# Nanobody substitutions against an HPt domain-containing protein

The target, an HPt domain-containing protein from Tyzzerella sp. An114 (possibly one domain of it): MPMILKELSEILNIDLATTVARFGNNEMLFVRFIKKFPNDKTYSALCEAVENKDYKAIETSAHTLKGIAANLGLSEIQSFSDNIVIAVRNEKYDDIGELFVTLKSVYQKAIDAISCLE

The starting nanobody (VHH), 116 residues long: EVKLVESGGGLVQPGGSLRLSCAASGSGDDIEVGGWYRQTPGKQRDLVADIYDDGEMGYGDSVKGRFTISRDNTKNTVYLQMNSLKPEDTAVYYCYGVNELMQPYWGQGTQVTVSS

The two are predicted to dock like this:
Amino acid sequence: MPMILKELSEILNIDLATTVARFGNNEMLFVRFIKKFPNDKTYSALCEAVENKDYKAIETSAHTLKGIAANLGLSEIQSFSDNIVIAVRNEKYDDIGELFVTLKSVYQKAIDAISCLE
Amino acid sequence: EVKLVESGGGLVQPGGSLRLSCAASGSGDDIEVGGWYRQTPGKQRDLVADIYDDGEMGYGDSVKGRFTISRDNTKNTVYLQMNSLKPEDTAVYYCYGVNELMQPYWGQGTQVTVSS
Repeated sequence: MPMILKELSEILNIDLATTVARFGNNEMLFVRFIKKFPNDKTYSALCEAVENKDYKAIETSAHTLKGIAANLGLSEIQSFSDNIVIAVRNEKYDDIGELFVTLKSVYQKAIDAISCLE
Repeated sequence: EVKLVESGGGLVQPGGSLRLSCAASGSGDDIEVGGWYRQTPGKQRDLVADIYDDGEMGYGDSVKGRFTISRDNTKNTVYLQMNSLKPEDTAVYYCYGVNELMQPYWGQGTQVTVSS
């Protein structure tokens, strides 16, 4: 079922006023950008890095995903990506598996919601 | 800092044509120029045309069939061919771009005036 931007923002806890301001106060431009998020390859790069236990690639991919999420107002993805970056920087490598499961959950929630956006 | 530079605006008679261009200036950033919005005084910016990552193009309803957007990836430059111009096309035309973090960038705008 199609949904409008206000409904998406409630599901994903997006601060629309602050976020849309970054897009020239143009909601349709923001919608165009957030619809690109599911096609961005950063998450799949992170998935591959976690599988390979490539901690430098994990840090790089998670840091990029944090930045993308911040610009799109995806606060949960931003926060859990940041947790992975912090874990790598503190050499808490054993924590990454559980942190990634949590990130995967909020990522899938976002993708599902965005796929319903008009 | 990366800057987007619009060119090609100006004064033209109804029925005329203009070609706008937009390029990223400065060094080294992965800014992809994405398209054009326009703004008249007292109104929000409206979509004119853009190009998606997969090459699909979007146009505002009022310009479809008259305007054509194109991209030269070797120069990271986007062009807007505006044909059959009407007085209601009078506006400041802004190009925009996006970096790999989906952060938007805007140009300073170029004035297009359609008047007899």

The target site lay mostly on helices. Phe23, Leu29, Phe33, Ile68 and Leu72 offered hydrophobic surface, bordered by basic Arg22, Arg32 and Lys36 and polar Thr64 and Asn71, while Gly24, Asn26 and Asp40 lay in loops. The starting nanobody met the hydrophobic residues with its CDR3 loop and framework, and target Arg32 and Lys36 with CDR2.

Every structure and outcome here was predicted, and none rests on a binding measurement. Each step was compared with the parent sequence, the best design up to that point. Residues are numbered sequentially along each chain, not by an antibody scheme, and all substitutions were in the binder.

## Step 1: Leu101→Tyr

Leu101→Tyr, in CDR3, left the score about level and was not kept. Tyrosine retained the backbone hydrogen bond to target Asn71 and the packing on Thr64, but touched Gly67 in place of Ile68. Elsewhere, binder Asp53 lost its salt bridge to target Lys36.

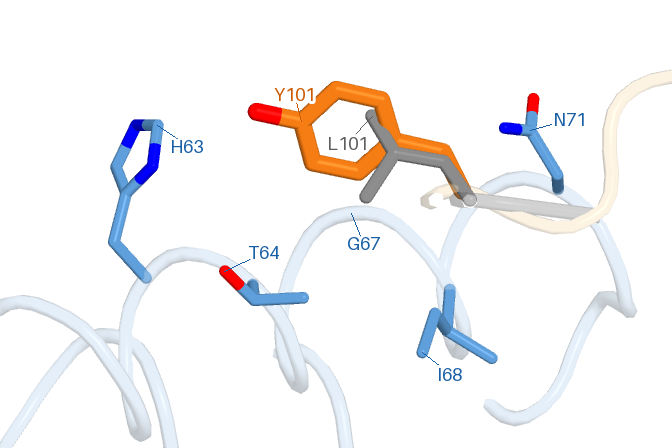
Leu101→Tyr near target Thr64, Gly67, Ile68 and Asn71, with the old side chain gray, the new one orange and target residues blue. Each close-up shows one of several predicted models, with close polar atoms joined by dashes; a bond that most other predictions lack is treated as absent in the text.

## Step 2: Val98→Phe, Leu101→Asp and Pro104→Gly

Together, these CDR3 substitutions were computed to be unfavorable and were discarded. The original residues had packed on target Phe23, Phe33, Thor64 and Ile68, but the variant could not be placed with confidence. Added bulk, a charge beside hydrophobic surface and a looser backbone were all plausible causes.

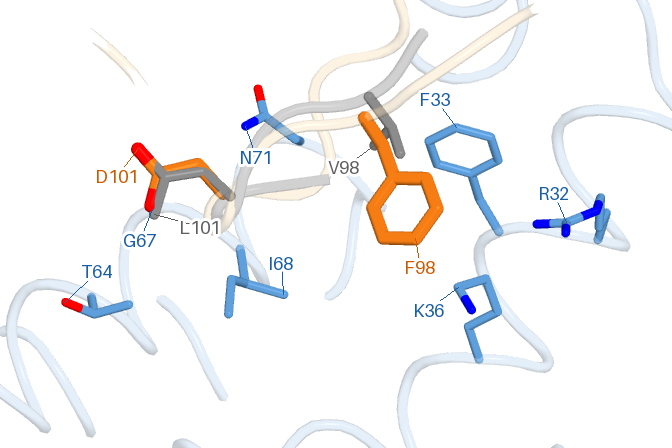
Leu101→Asp and Val98→Phe beside target Phe33, Thr64 and Ile68.

## Step 3: Met102→Ala and Pro104→Met

This CDR3 pair was superior by the score and became the parent sequence. Met102 had stretched across target Lys36, Phe37, Asp40, Ile68 and Leu72, whereas alanine sat against Phe23, Phe33 and Leu72. Met104 kept proline's contact with target Phe23 and exchanged Phe33 for Gly24.

The binder also shifted. In CDR1, Glu32 gained packing on target Phe33 and a salt bridge to Lys36, and Val33 reached target Leu29, while binder Asp50 lost its salt bridge to target Arg32. Redistributing bulk may have let the loop seat better, though neither substitution was tested alone.

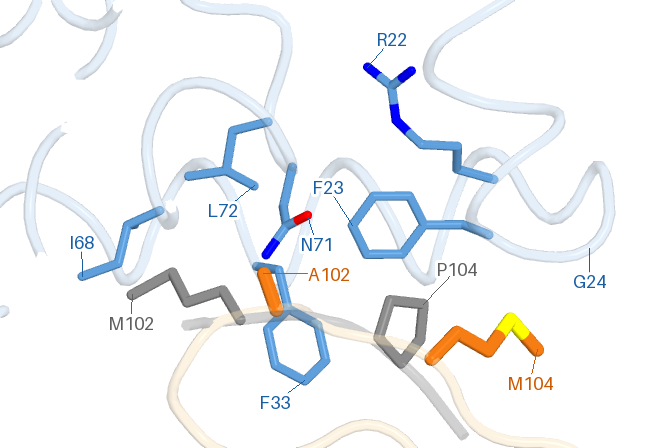
Met102→Ala and Pro104→Met among target Phe23, Gly24, Phe33 and Leu72.

## Step 4: Val98→Arg and Leu101→Ile

The score was far inferior with these substitutions, and the parent sequence stood. Val98 had rested on target Phe33 and Leu101 on Ile68, but the variant had no reliable predicted placement. A long, charged side chain on a hydrophobic patch seemed a likelier cause than the modest change to isoleucine.

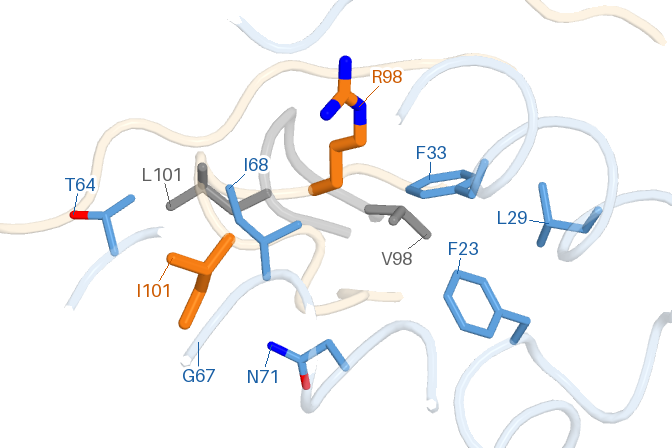
Leu101→Ile and Val98→Arg near target Phe23, Leu29, Phe33 and Ile68.

## Step 5: Tyr52→Phe and Glu56→Met

These CDR2 substitutions were computed to be roughly neutral and were not adopted. Phe52 kept tyrosine's packing on target Leu29 and Arg32 and added Met28. Met56 only grazed target Arg32, where glutamate had formed a salt bridge. Either that bridge mattered little, or gains such as a new hydrogen bond from binder Asp50 to target Asn26 offset it.

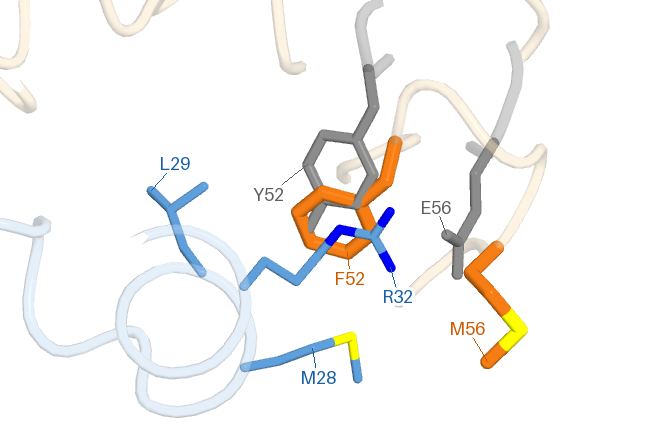
Tyr52→Phe and Glu56→Met beside target Met28, Leu29 and Arg32.

## Step 6: Tyr52→Arg, Asp54→Ser and Leu101→Phe

This combination proved far inferior by the score and was dropped. Arg52 put a positive charge close to target Arg32, while Ser54 gave up aspartate's salt bridge to it. Phe101 packed on target Thr64 and Gly67 instead of Ile68, and the binder shifted. Replacing attraction with repulsion probably contributed to the decline.

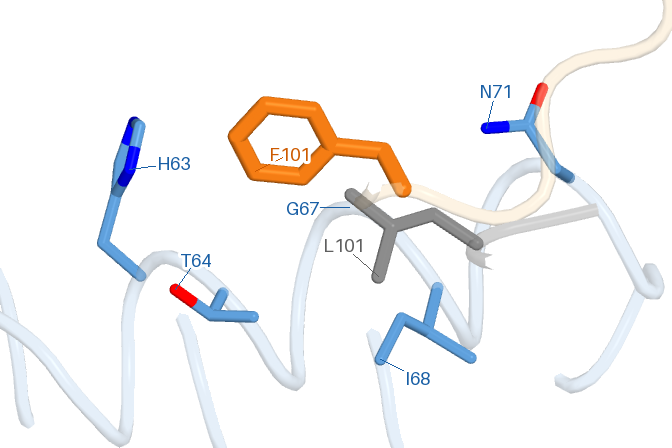
Leu101→Phe near target Thr64, Gly67, Ile68 and Asn71.

## Step 7: Glu32→Tyr, Asp54→Asn and Asn99→Tyr

The three substitutions were computed to be strongly unfavorable, and none was kept. Tyr32 packed on target Phe33 and Lys36 but lacked glutamate's salt bridge to the lysine. Asn54 likewise lost the bridge to target Arg32, and position 99 remained peripheral. Removing acids from this basic patch was the likely cost, despite a new bridge from binder Glu100 to target Lys36.

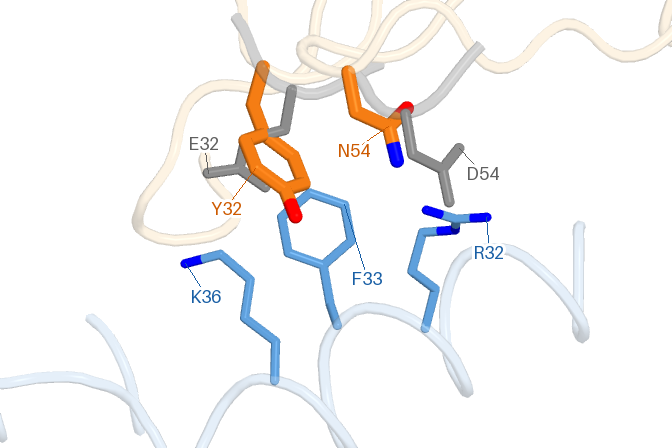
Glu32→Tyr and Asp54→Asn facing target Arg32, Phe33 and Lys36.

## Step 8: Val98→Leu

On its own, Val98→Leu was far inferior by the score and was rejected. Leucine extended valine's contact with target Phe33 to Phe23 and Leu29, while binder Glu32 lost its packing on target Phe33. Touching more residues did not help, perhaps because the larger side chain crowded a space that valine already filled.

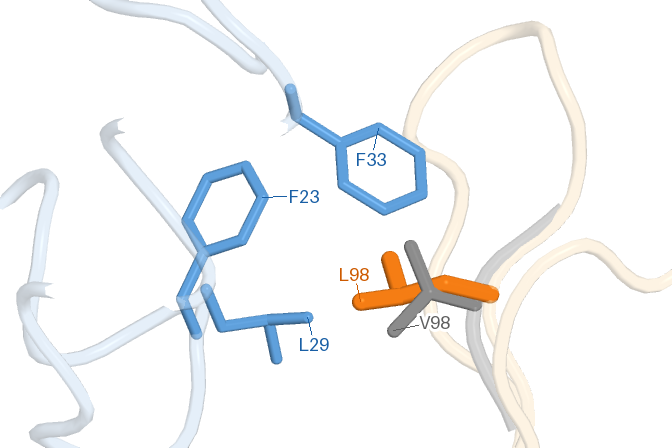
Val98→Leu against target Phe23, Leu29 and Phe33.

## Step 9: Leu101→Tyr and Gln103→Lys

This pair was computed to be favorable and was carried forward. Tyr101 kept leucine's packing on target Ile68 and its backbone hydrogen bond to Asn71, and added Thr64. Lys103, like glutamine, only brushed target Asn71. The broader ring contact may have helped, but tyrosine alone had been neutral in the starting design, so the credit could not be assigned.

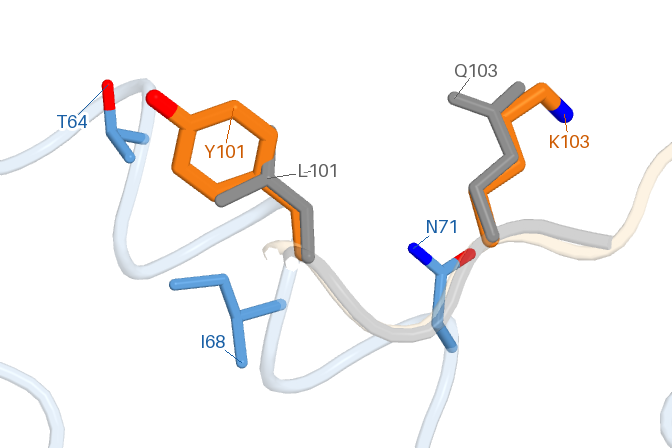
Leu101→Tyr and Gln103→Lys beside target Thr64, Ile68 and Asn71.

## Step 10: Tyr52→Phe and Asp54→Leu

By the score, this variant was far inferior, so the parent sequence remained. Phe52 still packed on target Arg32 but left Leu29, and Leu54 made no lasting contact where aspartate had paired with Arg32. Because Phe52 had been tolerated in step 5, suspicion fell mainly on the missing acid.

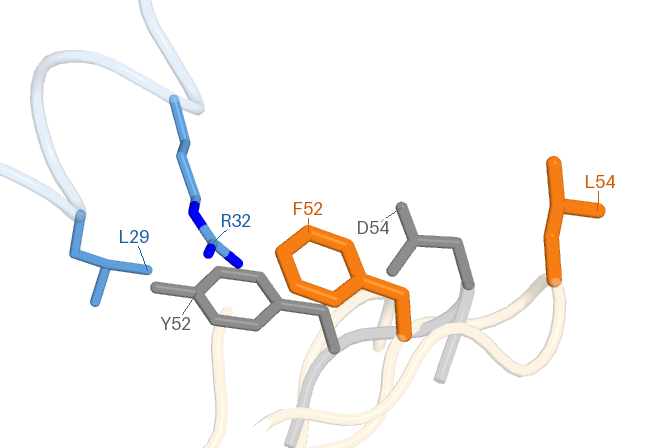
Tyr52→Phe and Asp54→Leu near target Leu29 and Arg32.

## Step 11: Tyr52→Arg, Tyr101→Ser and Met104→Ile

The computed effect was unfavorable, and the set was abandoned. Arg52 again brought like charge near target Arg32. Ser101 kept the backbone hydrogen bond to target Asn71 but lost the packing on Thr64 and Ile68, and Ile104 traded target Gly24 for Phe33. The binder shifted, breaking the bridge from its Glu32 to target Lys36. Repulsion and lost packing could both have contributed.

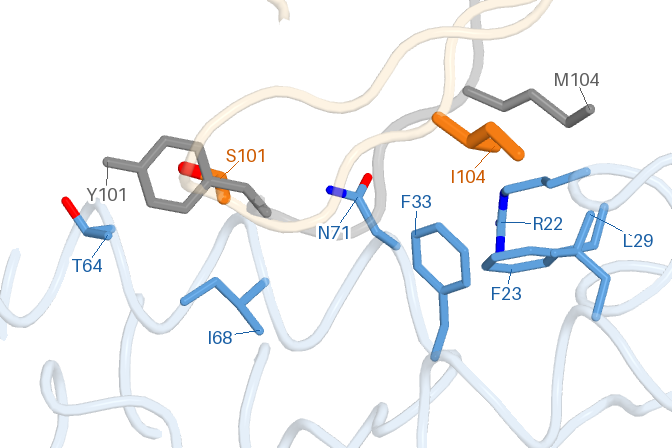
Met104→Ile and Tyr101→Ser with target Phe23, Phe33, Thr64, Ile68 and Asn71.

## Step 12: Asp54→Glu and Val98→Ile

These conservative substitutions were inferior by the score and were not retained. Glu54 preserved the charge but not the salt bridge to target Arg32, suggesting that length mattered too. Ile98 spread from target Phe33 onto Phe23 and Leu29, and binder Glu32 lost its packing on target Phe33, just as with Leu98.

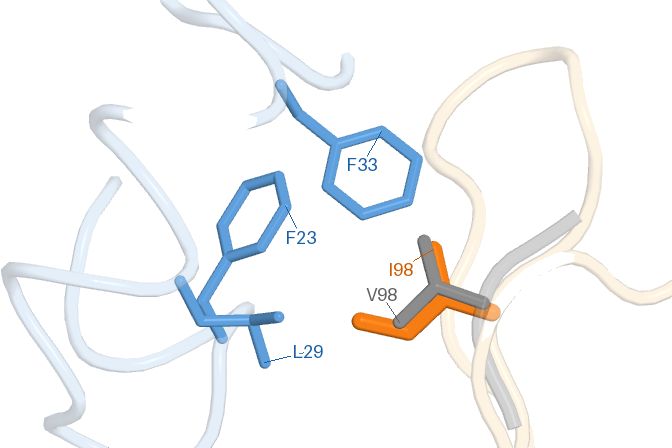
Val98→Ile against target Phe23, Leu29 and Phe33.

## Step 13: Val33→Ala

Val33→Ala, in CDR1, was computed to be favorable and entered the parent sequence. Valine had packed on target Leu29 and Phe33, and alanine kept only Phe33. The smaller side chain may have eased a tight fit, but the contacts alone did not explain the gain.

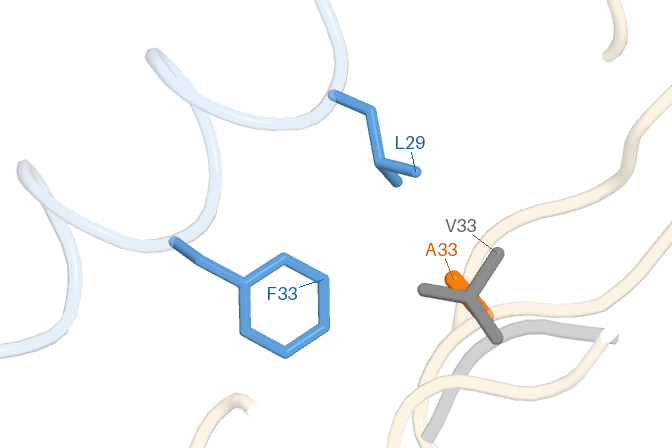
Val33→Ala beside target Leu29 and Phe33.

## Step 14: Met104→Arg

Met104→Arg was computed to be strongly unfavorable and was set aside. Methionine had covered target Phe23, Gly24 and Leu29. Arginine instead lay against target Arg22 and hydrogen-bonded to its backbone. The new polar contact apparently could not replace the hydrophobic packing.

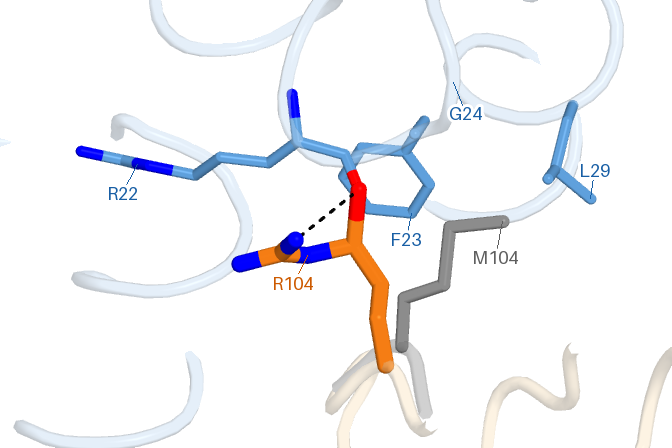
Met104→Arg near target Arg22, Phe23, Gly24 and Leu29.

## Step 15: Glu32→Asp

Shortening Glu32 to aspartate made little difference to the score, and the parent sequence kept glutamate. Asp32 preserved the packing on target Phe33 and the salt bridge to Lys36, and also packed on that lysine. Either acid seemed to serve.

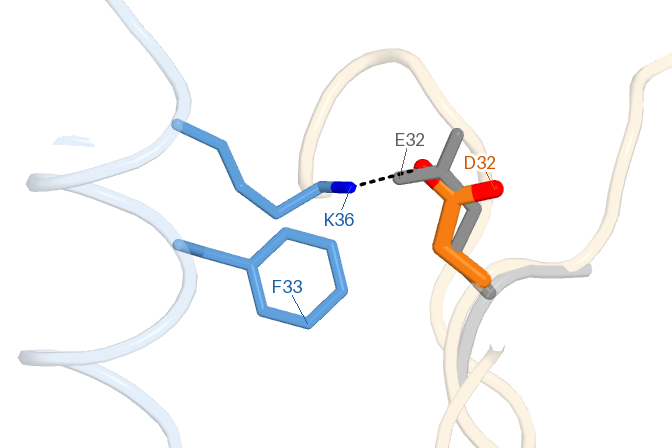
Glu32→Asp facing target Phe33 and Lys36.

## Step 16: Asp50→Gln

The computed effect of Asp50→Gln, in CDR2, was negligible, and it was not adopted. Both side chains hydrogen-bonded to target Asn26. With a neutral partner, this position evidently needed no charge.

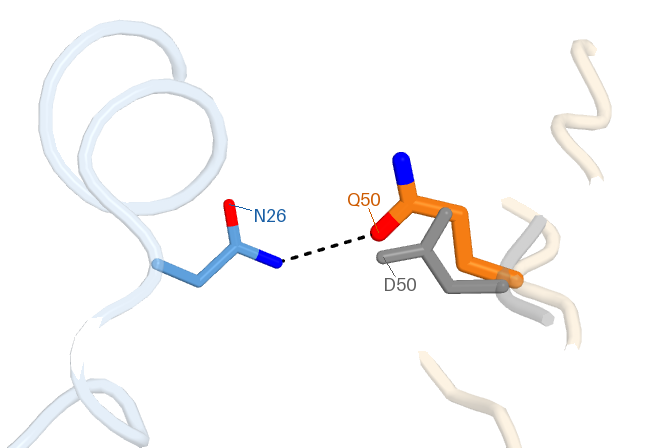
Asp50→Gln beside target Asn26.

## Step 17: Glu32→Phe and Tyr96→Leu

This pair was far inferior by the score and was discarded. Binder Phe32 still packed on target Phe33 but could not form a salt bridge to Lys36. In CDR3, Leu96 scarcely reached target Leu29, on which tyrosine had packed. Either loss might have been responsible, though the first echoed step 7.

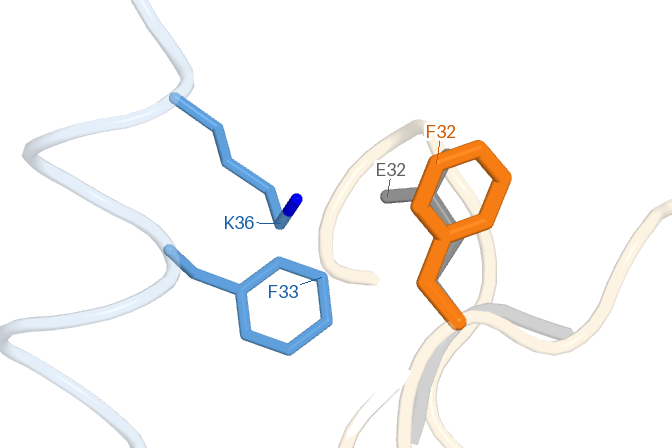
Glu32→Phe near target Phe33 and Lys36.

## Step 18: Glu32→Asp, Gly34→Phe and Gly58→Asn

These substitutions were superior by the score and were all kept. Asp32 behaved as in step 15, while positions 34 (CDR1) and 58 (CDR2) had no persistent target contact before or after. Binder Asp53 gained a salt bridge to target Arg32, and Met104 left target Gly24. Since Asp32 alone had been neutral, the gain presumably involved one or both glycine replacements, perhaps through shaping the loops.

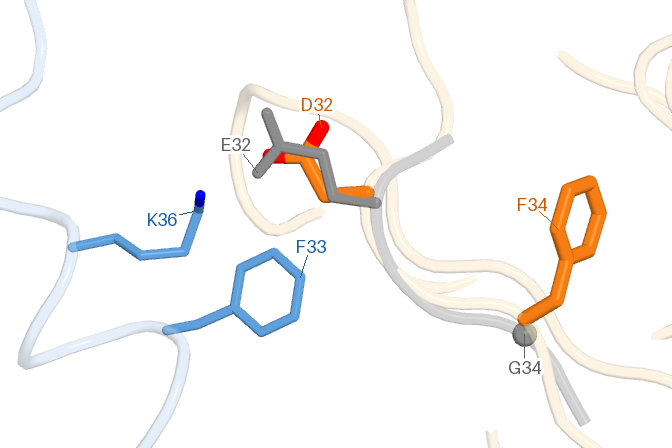
Glu32→Asp and Gly34→Phe with target Phe33 and Lys36.

## The resulting design

The design from step 18 was the best overall, far superior to the start by the score, and its interface was predicted with confidence. It carried Glu32→Asp, Val33→Ala, Gly34→Phe, Gly58→Asn, Leu101→Tyr, Met102→Ala, Gln103→Lys and Pro104→Met.

Its sequence: EVKLVESGGGLVQPGGSLRLSCAASGSGDDIDAFGWYRQTPGKQRDLVADIYDDGEMNYGDSVKGRFTISRDNTKNTVYLQMNSLKPEDTAVYYCYGVNEYAKMYWGQGTQVTVSS

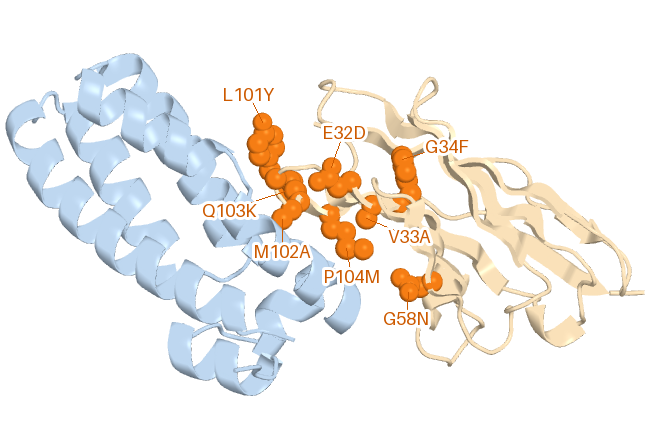
The whole final complex, with the target pale blue, the binder pale orange and side chains that differ from the start as orange spheres.

## What this target wants from a binder

On the hydrophobic patch of target Phe23, Leu29, Phe33 and Leu72, the predictions favored nonpolar side chains of well-matched size: alanine at binder positions 33 and 102, valine at 98 and methionine at 104. Binder Tyr96 also packed on target Leu29. Tyr101 covered target Thr64 and Ile68, and its backbone hydrogen bond to Asn71 was shared by several other residues tried there.

At the basic edge, the predictions favored acids. Binder Asp32 paired with target Lys36, Asp54 and Glu56 with target Arg32, and Asp53 with both, while binder Tyr52 laid its ring on target Leu29 and Arg32. Glu56 appeared replaceable, and either acid suited position 32. Every variant lacking Asp54 fared worse, although each carried other substitutions.

The clearest predicted penalties came from enlarging Val98 to leucine and from putting arginine at 104. Combined substitutions also argued against other large residues at 98, a positive charge at 52, an aromatic ring in place of the acid at 32, and any replacement of Asp54.